A binder for bacterial translation initiation factor IF-3 faces a mixed surface, where nonpolar side chains lie among lysines, arginines and glutamates. Covering nonpolar groups is generally favorable, but taking water away from a charge is costly unless a partner replaces it.

The target sequence is: MERVFLKVLERADIRMMKEVRLVGEGRNEIVQALEALRIAEEEGLNLVLVSAPEAIPPVVRIEDFKKLQYEKKKKQKANRQTSDLKEIQLKANITDHDMQTKVSAIDKFLTRGDKVKVVVRLKGRERDNPQRAHDLVDRVIAAVSVASKAHKIPGPIATAIIEPGAKA

The starting design, an 81-residue minibinder, is: HEEERFEEARALIRQQIAILRILDPDAREYIRILEEVAESARSARELGLLRTRVAEIMASLGEDPSLIRQQAEELREFADQ

Backbone model:
Amino acid sequence: MERVFLKVLERADIRMMKEVRLVGEGRNEIVQALEALRIAEEEGLNLVLVSAPEAIPPVVRIEDFKKLQYEKKKKQKANRQTSDLKEIQLKANITDHDMQTKVSAIDKFLTRGDKVKVVVRLKGRERDNPQRAHDLVDRVIAAVSVASKAHKIPGPIATAIIEPGAKA
Amino acid sequence: HEEERFEEARALIRQQIAILRILDPDAREYIRILEEVAESARSARELGLLRTRVAEIMASLGEDPSLIRQQAEELREFADQ
């Protein structure tokens, strides 16, 4: 299945639209779709859909089409050579034994060349102490024995992406 | 209440976009556009639409859909009000 990409809107696409939200370059406004297209055309650029087509209103940007096509080609090439992404979820109250099992699975995935997403979700009263989830993620990263690079992701859910090690 | 749920939804989408940045580093313009839309969104409906786009991209990368479904339910609840 081909990846979903930003779509360049043409005049035929615009005839099916009324209002759009035009964003970017200091803009965030609702305008008529035809007006947004005219603005893009005056600048020698393209109007690009960045939301789902069924969005109400659809969200659009004015962008340089050549630049977007270059990024699309690079993305398709990278995906042809992709490793899998494996998800490992931990409970906040995980035992040392279960943690060792999870780390062993992470090491195995990394050895195969897969990327690993480590997630700790909190529920109920556990959400009162979110640092516990982040600490657990840190412990997992420290316990991985296979050469790897870890990226801690800021946000509401304690998450890290661990990539197979090689030359940085 | 409504403002709190909106900012929670934005925070979740920011996190998903940050994950996408790591998973697909060559897609810088896609990521920049997604980040800018996330920051300029004024309603949960707009965030829900952005989340759907991000979810489609992540599904092509093998992402587990459970987080995506949870977020979609939260944003859909806002949109139905």

All structures and outcomes here are computed rather than measured, with effects on binding inferred from modelled complexes and their interfaces.

Binder loop residue D24 grazes target K75, and L61 in the binder's helix 3 grazes target N79. What do D24E and L61A do together?

Prediction: Predicted binding is about the same, and neither replacement is kept. The binder shifts, and neither new residue holds a steady contact. Such marginal contacts probably contribute little.

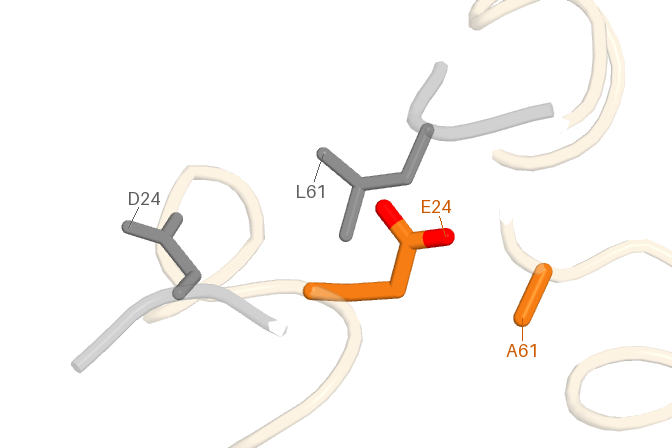
D24E and L61A, with the old binder overlaid on the new pose and no target residue near enough to draw; close-ups show old side chains in gray, new ones in orange and target residues in blue. The close-ups each come from a single predicted structure, whose polar contacts are dashed; the text goes by what most predictions agree on, which may be fewer bonds.

Binder Q15 lies along target P154 to I157, hydrogen-bonding to the I157 backbone. The binder's R28 backbone bonds to target E71, its E63 pairs with target K117, and its I13 has no lasting contact. How does a mutant with I13A, Q15E, R28P and E63Y fare?

Prediction: It is predicted to impair binding severely and is dropped. No reliable binding arrangement emerges. Burying a charge at position 15 or losing a backbone NH to proline could be responsible, but neither is tested alone.

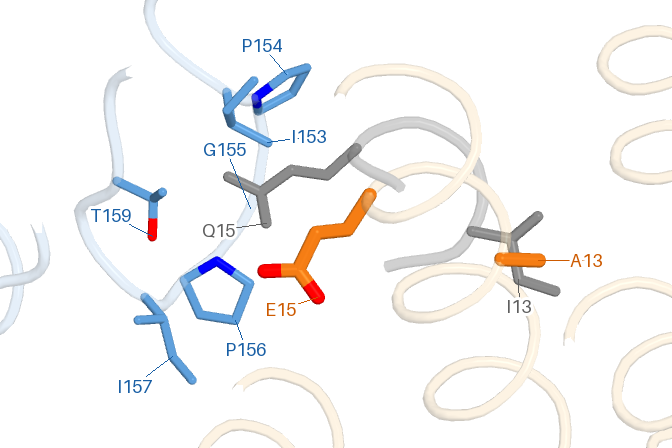
Q15E and I13A, with target I153 to I157 and T159.

What happens with L61A alone, which shortens the leucine that brushes target N79?

Prediction: The modelled complex is about as stable as before, so the starting design stays. The binder shifts, with A61 only skimming target N79 and T82. The leucine seems dispensable in this design.

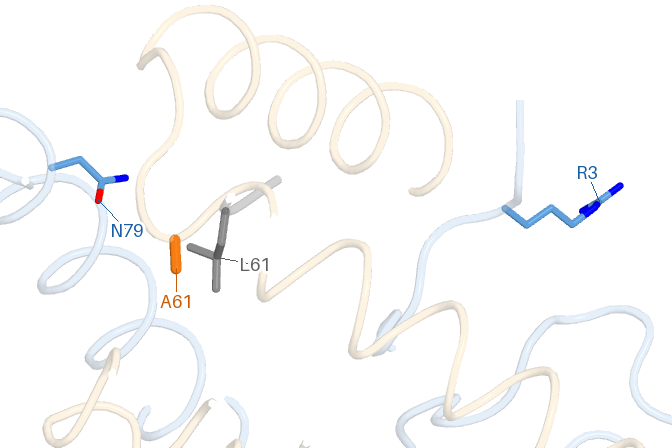
L61A, with target R3 and N79.

Binder D24 and helix 2 residue V37 lightly touch the target, at K75 and at V23 and V50 respectively. Binder R53 rests on target F5, and binder E63 pairs with target K117. What follows from D24E, V37L, R53Q and E63Y?

Prediction: Predicted binding is stronger, and all four are carried forward. E24 meets target K75, L37 fits against target V50 and V59, and Y63 covers target L85. Q53 contacts target F5 and S51 and bonds to the V50 backbone, while binder Y30 gains a bond to the target L68 backbone. Fuller nonpolar packing may explain the gain, though no single replacement can claim it.

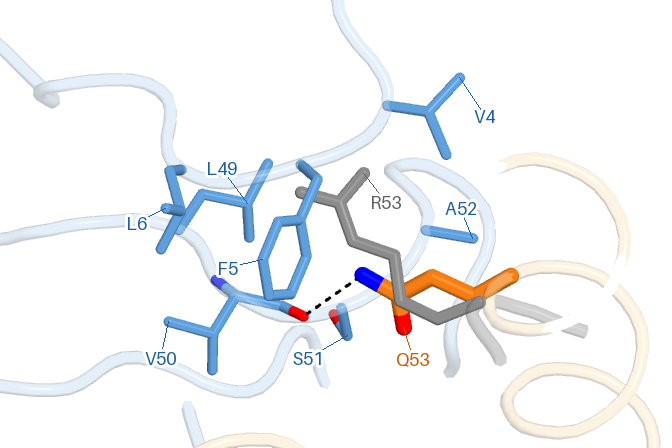
R53Q, with target V4 to L6 and L49 to A52.

In the best design so far, Q15 bonds to the target backbone at I153, P154 and I157, and loop residue A27 just reaches target E71. What is the effect of Q15H with A27E?

Prediction: The pair is predicted to destabilize the complex and is discarded. H15 bonds to target T159 and the P154 backbone, while E27 only skims target E71, K72 and K75. Binder A11, R28 and E29 lose contacts. A rigid ring may follow the target loop less well than glutamine does, although E27 could share the blame.

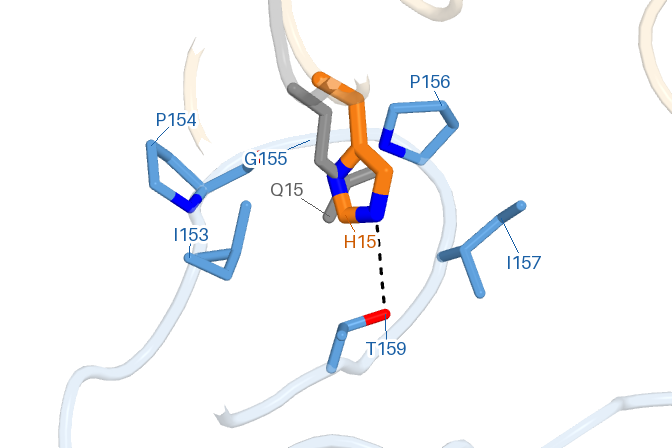
Q15H, with target I153 to I157 and T159.

Binder L61 now lies against target K75. How does L61P compare?

Prediction: Predicted binding is weaker, so leucine stays. P61 has no steady contact, and the binder sits differently, perhaps because proline distorts the end of helix 3.

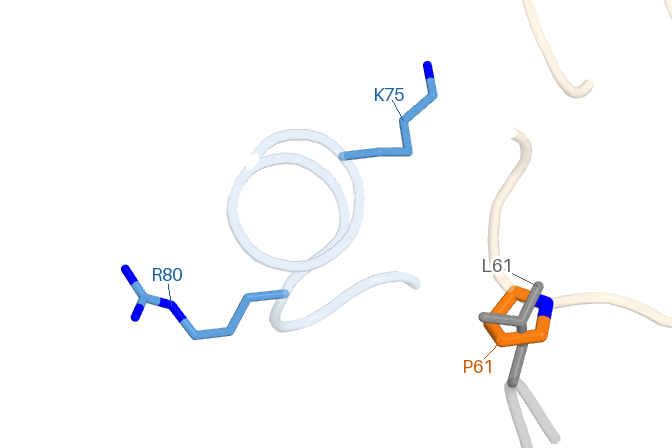
L61P, with target K75 and R80.

Binder I19, in helix 1, rests on target strand residues I153 and I161, while binder A27 grazes target E71. What do I19E and A27L bring?

Prediction: They are predicted to improve binding, and both join the best design so far. E19 still contacts both isoleucines and adds a salt bridge to target K117. L27 lies against target M1, E71 and K75. Binder Q15 exchanges its bonds to target I153 and P154 for one to T159. Glutamate plausibly suits a nonpolar patch bordered by lysine, while leucine can cover the hydrocarbon stems of charged side chains.

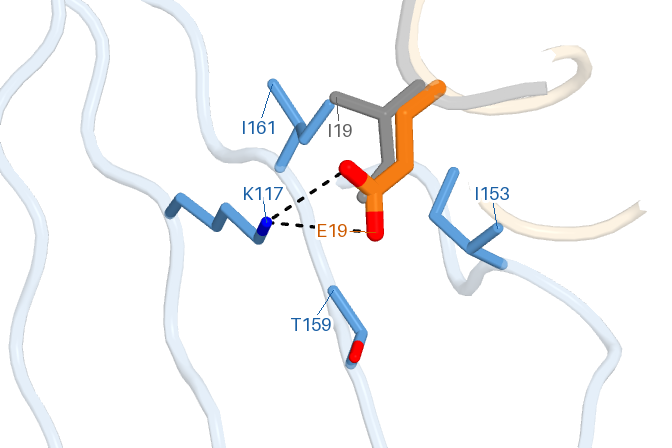
I19E, with target K117, I153, T159 and I161.

Binder L12 and Q15 contact the target loop around P156, and binder E19 pairs with target K117. Binder E29 touches target K67, L68 and E71, close to the like charges of target E63 and E71. What results from L12K, Q15E, E19A and E29N?

Prediction: Predicted binding is far weaker, and the mutant is set aside. The binder cannot be placed with confidence. New charges against a nonpolar loop and a lost salt bridge are possible causes, but their effects cannot be separated.

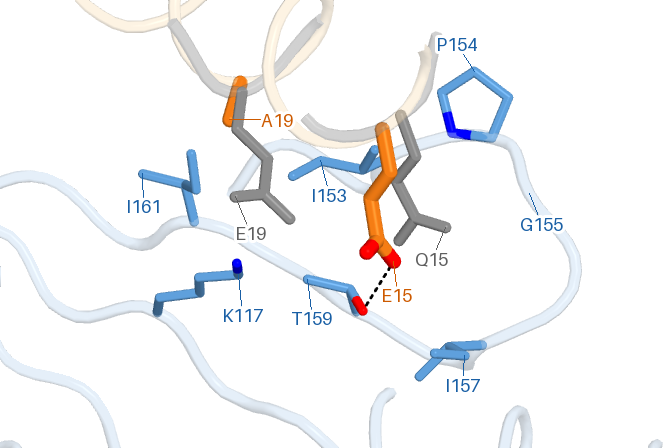
Q15E and E19A, with target residues including K117, I153, I157 and I161.

Binder E24 now forms a salt bridge with target K75, and binder Y63 covers target L85. How does the complex respond to E24Y and Y63F?

Prediction: These replacements are predicted to impair binding and are not kept. Y24 touches target K75 and N79, and F63 stays on target L85, but binder L27 and Q70 lose their contacts with target M1 and R121, respectively. Losing the charge pair is a likely cause, though the missing hydroxyl at position 63 may matter too.

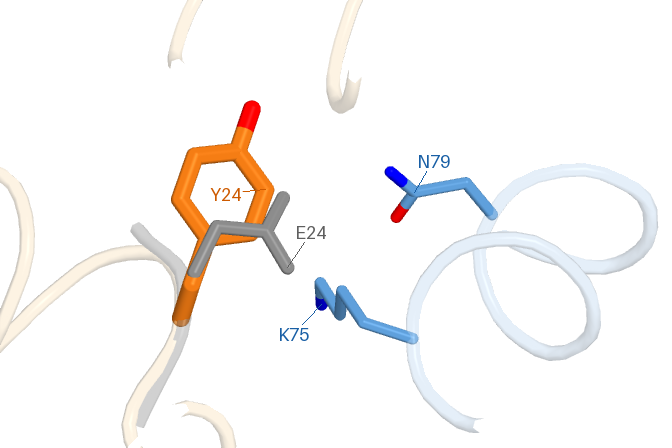
E24Y, with target K75 and N79.

Binder L27 contacts target M1, E71 and K75. What does L27A, a return to the starting residue, do?

Prediction: It is predicted to destabilize the complex, so L27 remains. Alanine scarcely reaches target E71. Binder Y30, L34 and L49 lose contacts, although binder E56 gains one with target F5. This isolates a contribution from leucine, probably through its reach across the target helix.

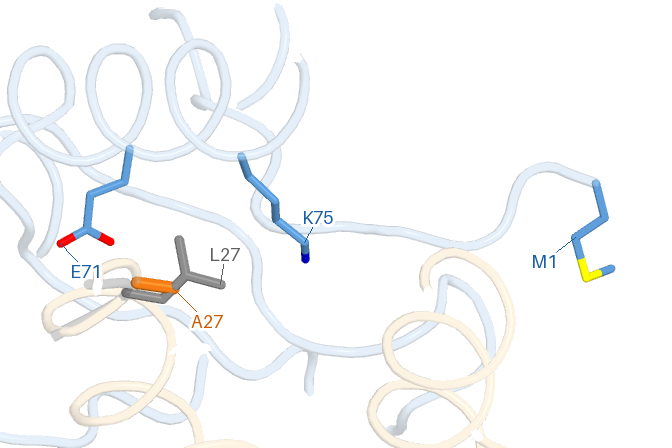
L27A, with target M1, E71 and K75.

Binder L34, L61 and Y63 rest on target F5, K75 and L85, respectively, while binder G62 has no regular partner. What comes of L34N, L61A, G62R and Y63M?

Prediction: Much weaker binding is predicted, and none is retained. N34, A61 and M63 make no lasting contact, and R62 merely brushes target L85. The binder shifts, and its E24 loses the salt bridge to target K75. Giving up several packing contacts at once probably loosens the fit.

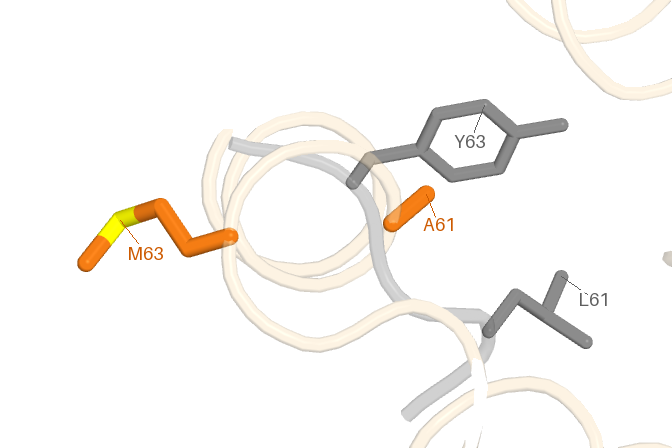
Y63M and L61A, with the old binder overlaid on the new pose and no target residue near enough to draw.

Binder E74, in helix 4, lies against target R121 and forms a salt bridge with it. What does shortening it with E74D do?

Prediction: The replacement is predicted to stabilize the complex and is carried forward. D74 keeps the salt bridge and also touches target I157, while binder F78 settles onto target P156 and I157. Binder L27 and I33 lose contact with target M1 and V50, respectively. The shorter side chain may draw helix 4 closer to the target loop.

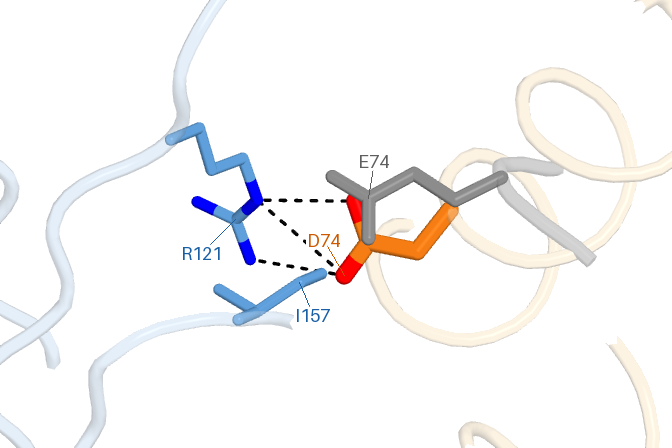
E74D, with target R121 and I157.

Binder R28, in helix 2, hydrogen-bonds through its backbone to target E71. What is expected of R28Y?

Prediction: Predicted binding is essentially unchanged, and arginine stays. Y28 makes the same bond, though binder E24 loses its packing against target K75. The side chain presumably matters little so long as the backbone can bond.

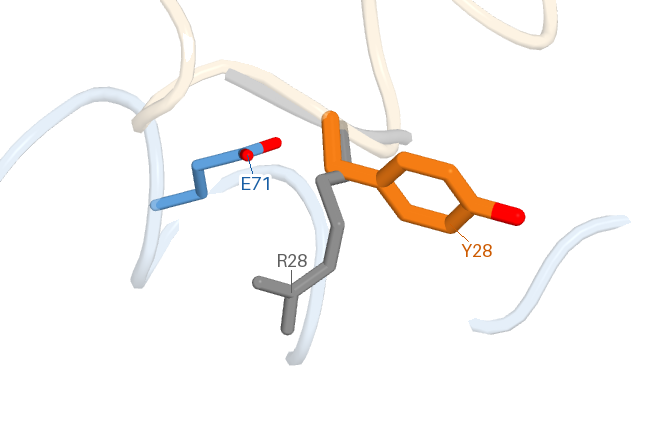
R28Y, with target E71.

Binder I22, in helix 1, sits on target strand residues H151 and I161. How does I22T fare?

Prediction: This replacement alone is predicted to impair binding greatly and is rejected. With no dependable placement, new contacts cannot be assigned. Threonine is smaller and more polar, so it probably covers this patch poorly.

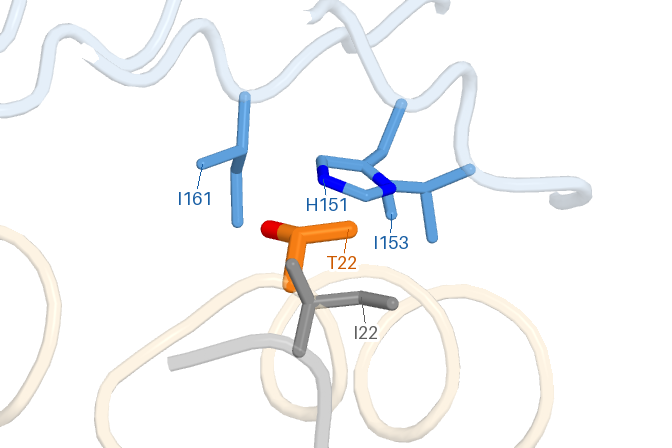
I22T overlaid on the earlier design's pose, with target H151, I153 and I161.

Binder A11 touches target P156, and binder I22 touches target H151 and I161. What about A11V with I22N?

Prediction: Predicted binding is far weaker, and neither is kept. Again the binder has no reliable position. The result fits a need for nonpolar bulk at position 22, although valine might also crowd target P156.

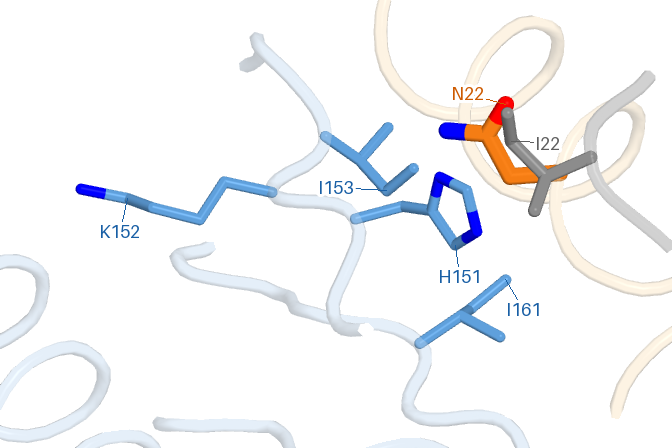
I22N overlaid on the earlier design's pose, with target H151, K152, I153 and I161.

The best design overall carries I19E, D24E, A27L, V37L, R53Q, E63Y and E74D. Its interface is confidently modelled, and its predicted binding is far stronger than that of the starting design.

Its sequence is: HEEERFEEARALIRQQIAELRILEPDLREYIRILEELAESARSARELGLLRTQVAEIMASLGYDPSLIRQQAEDLREFADQ

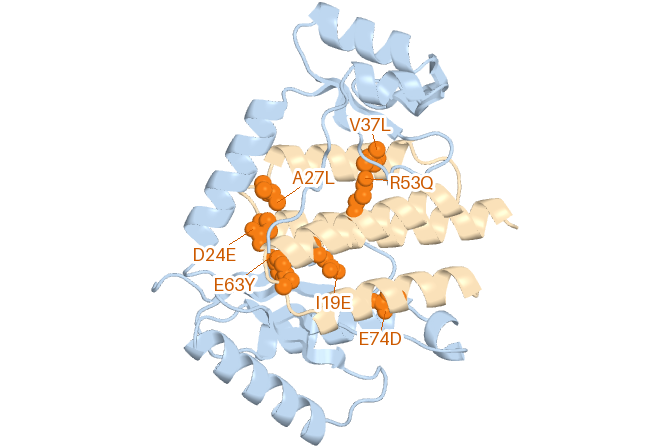
The whole final complex, with the target in pale blue, the binder in pale orange and side chains that differ from the start as orange spheres.

Against this target, the predictions favor nonpolar packing with complementary charges at its edges. Single replacements support isoleucine at binder position 22 on target H151 and I161, leucine at 27 across target E71 and K75, and a short acid at 74 beside target R121, with binder F78 on the nearby target loop.

With less certainty, because the evidence comes from combined replacements, they favor glutamine at binder position 15 for hydrogen bonding to that loop, and glutamates at 19 and 24 facing target K117 and K75. The same caution applies to binder L37 and Q53 near target V50, and to binder Y63 on target L85.

The predictions disfavor small polar residues at binder position 22, alanine at 27 and proline at 61. They also suggest avoiding new charges against target P154 to I157 and the removal of several packing side chains at once.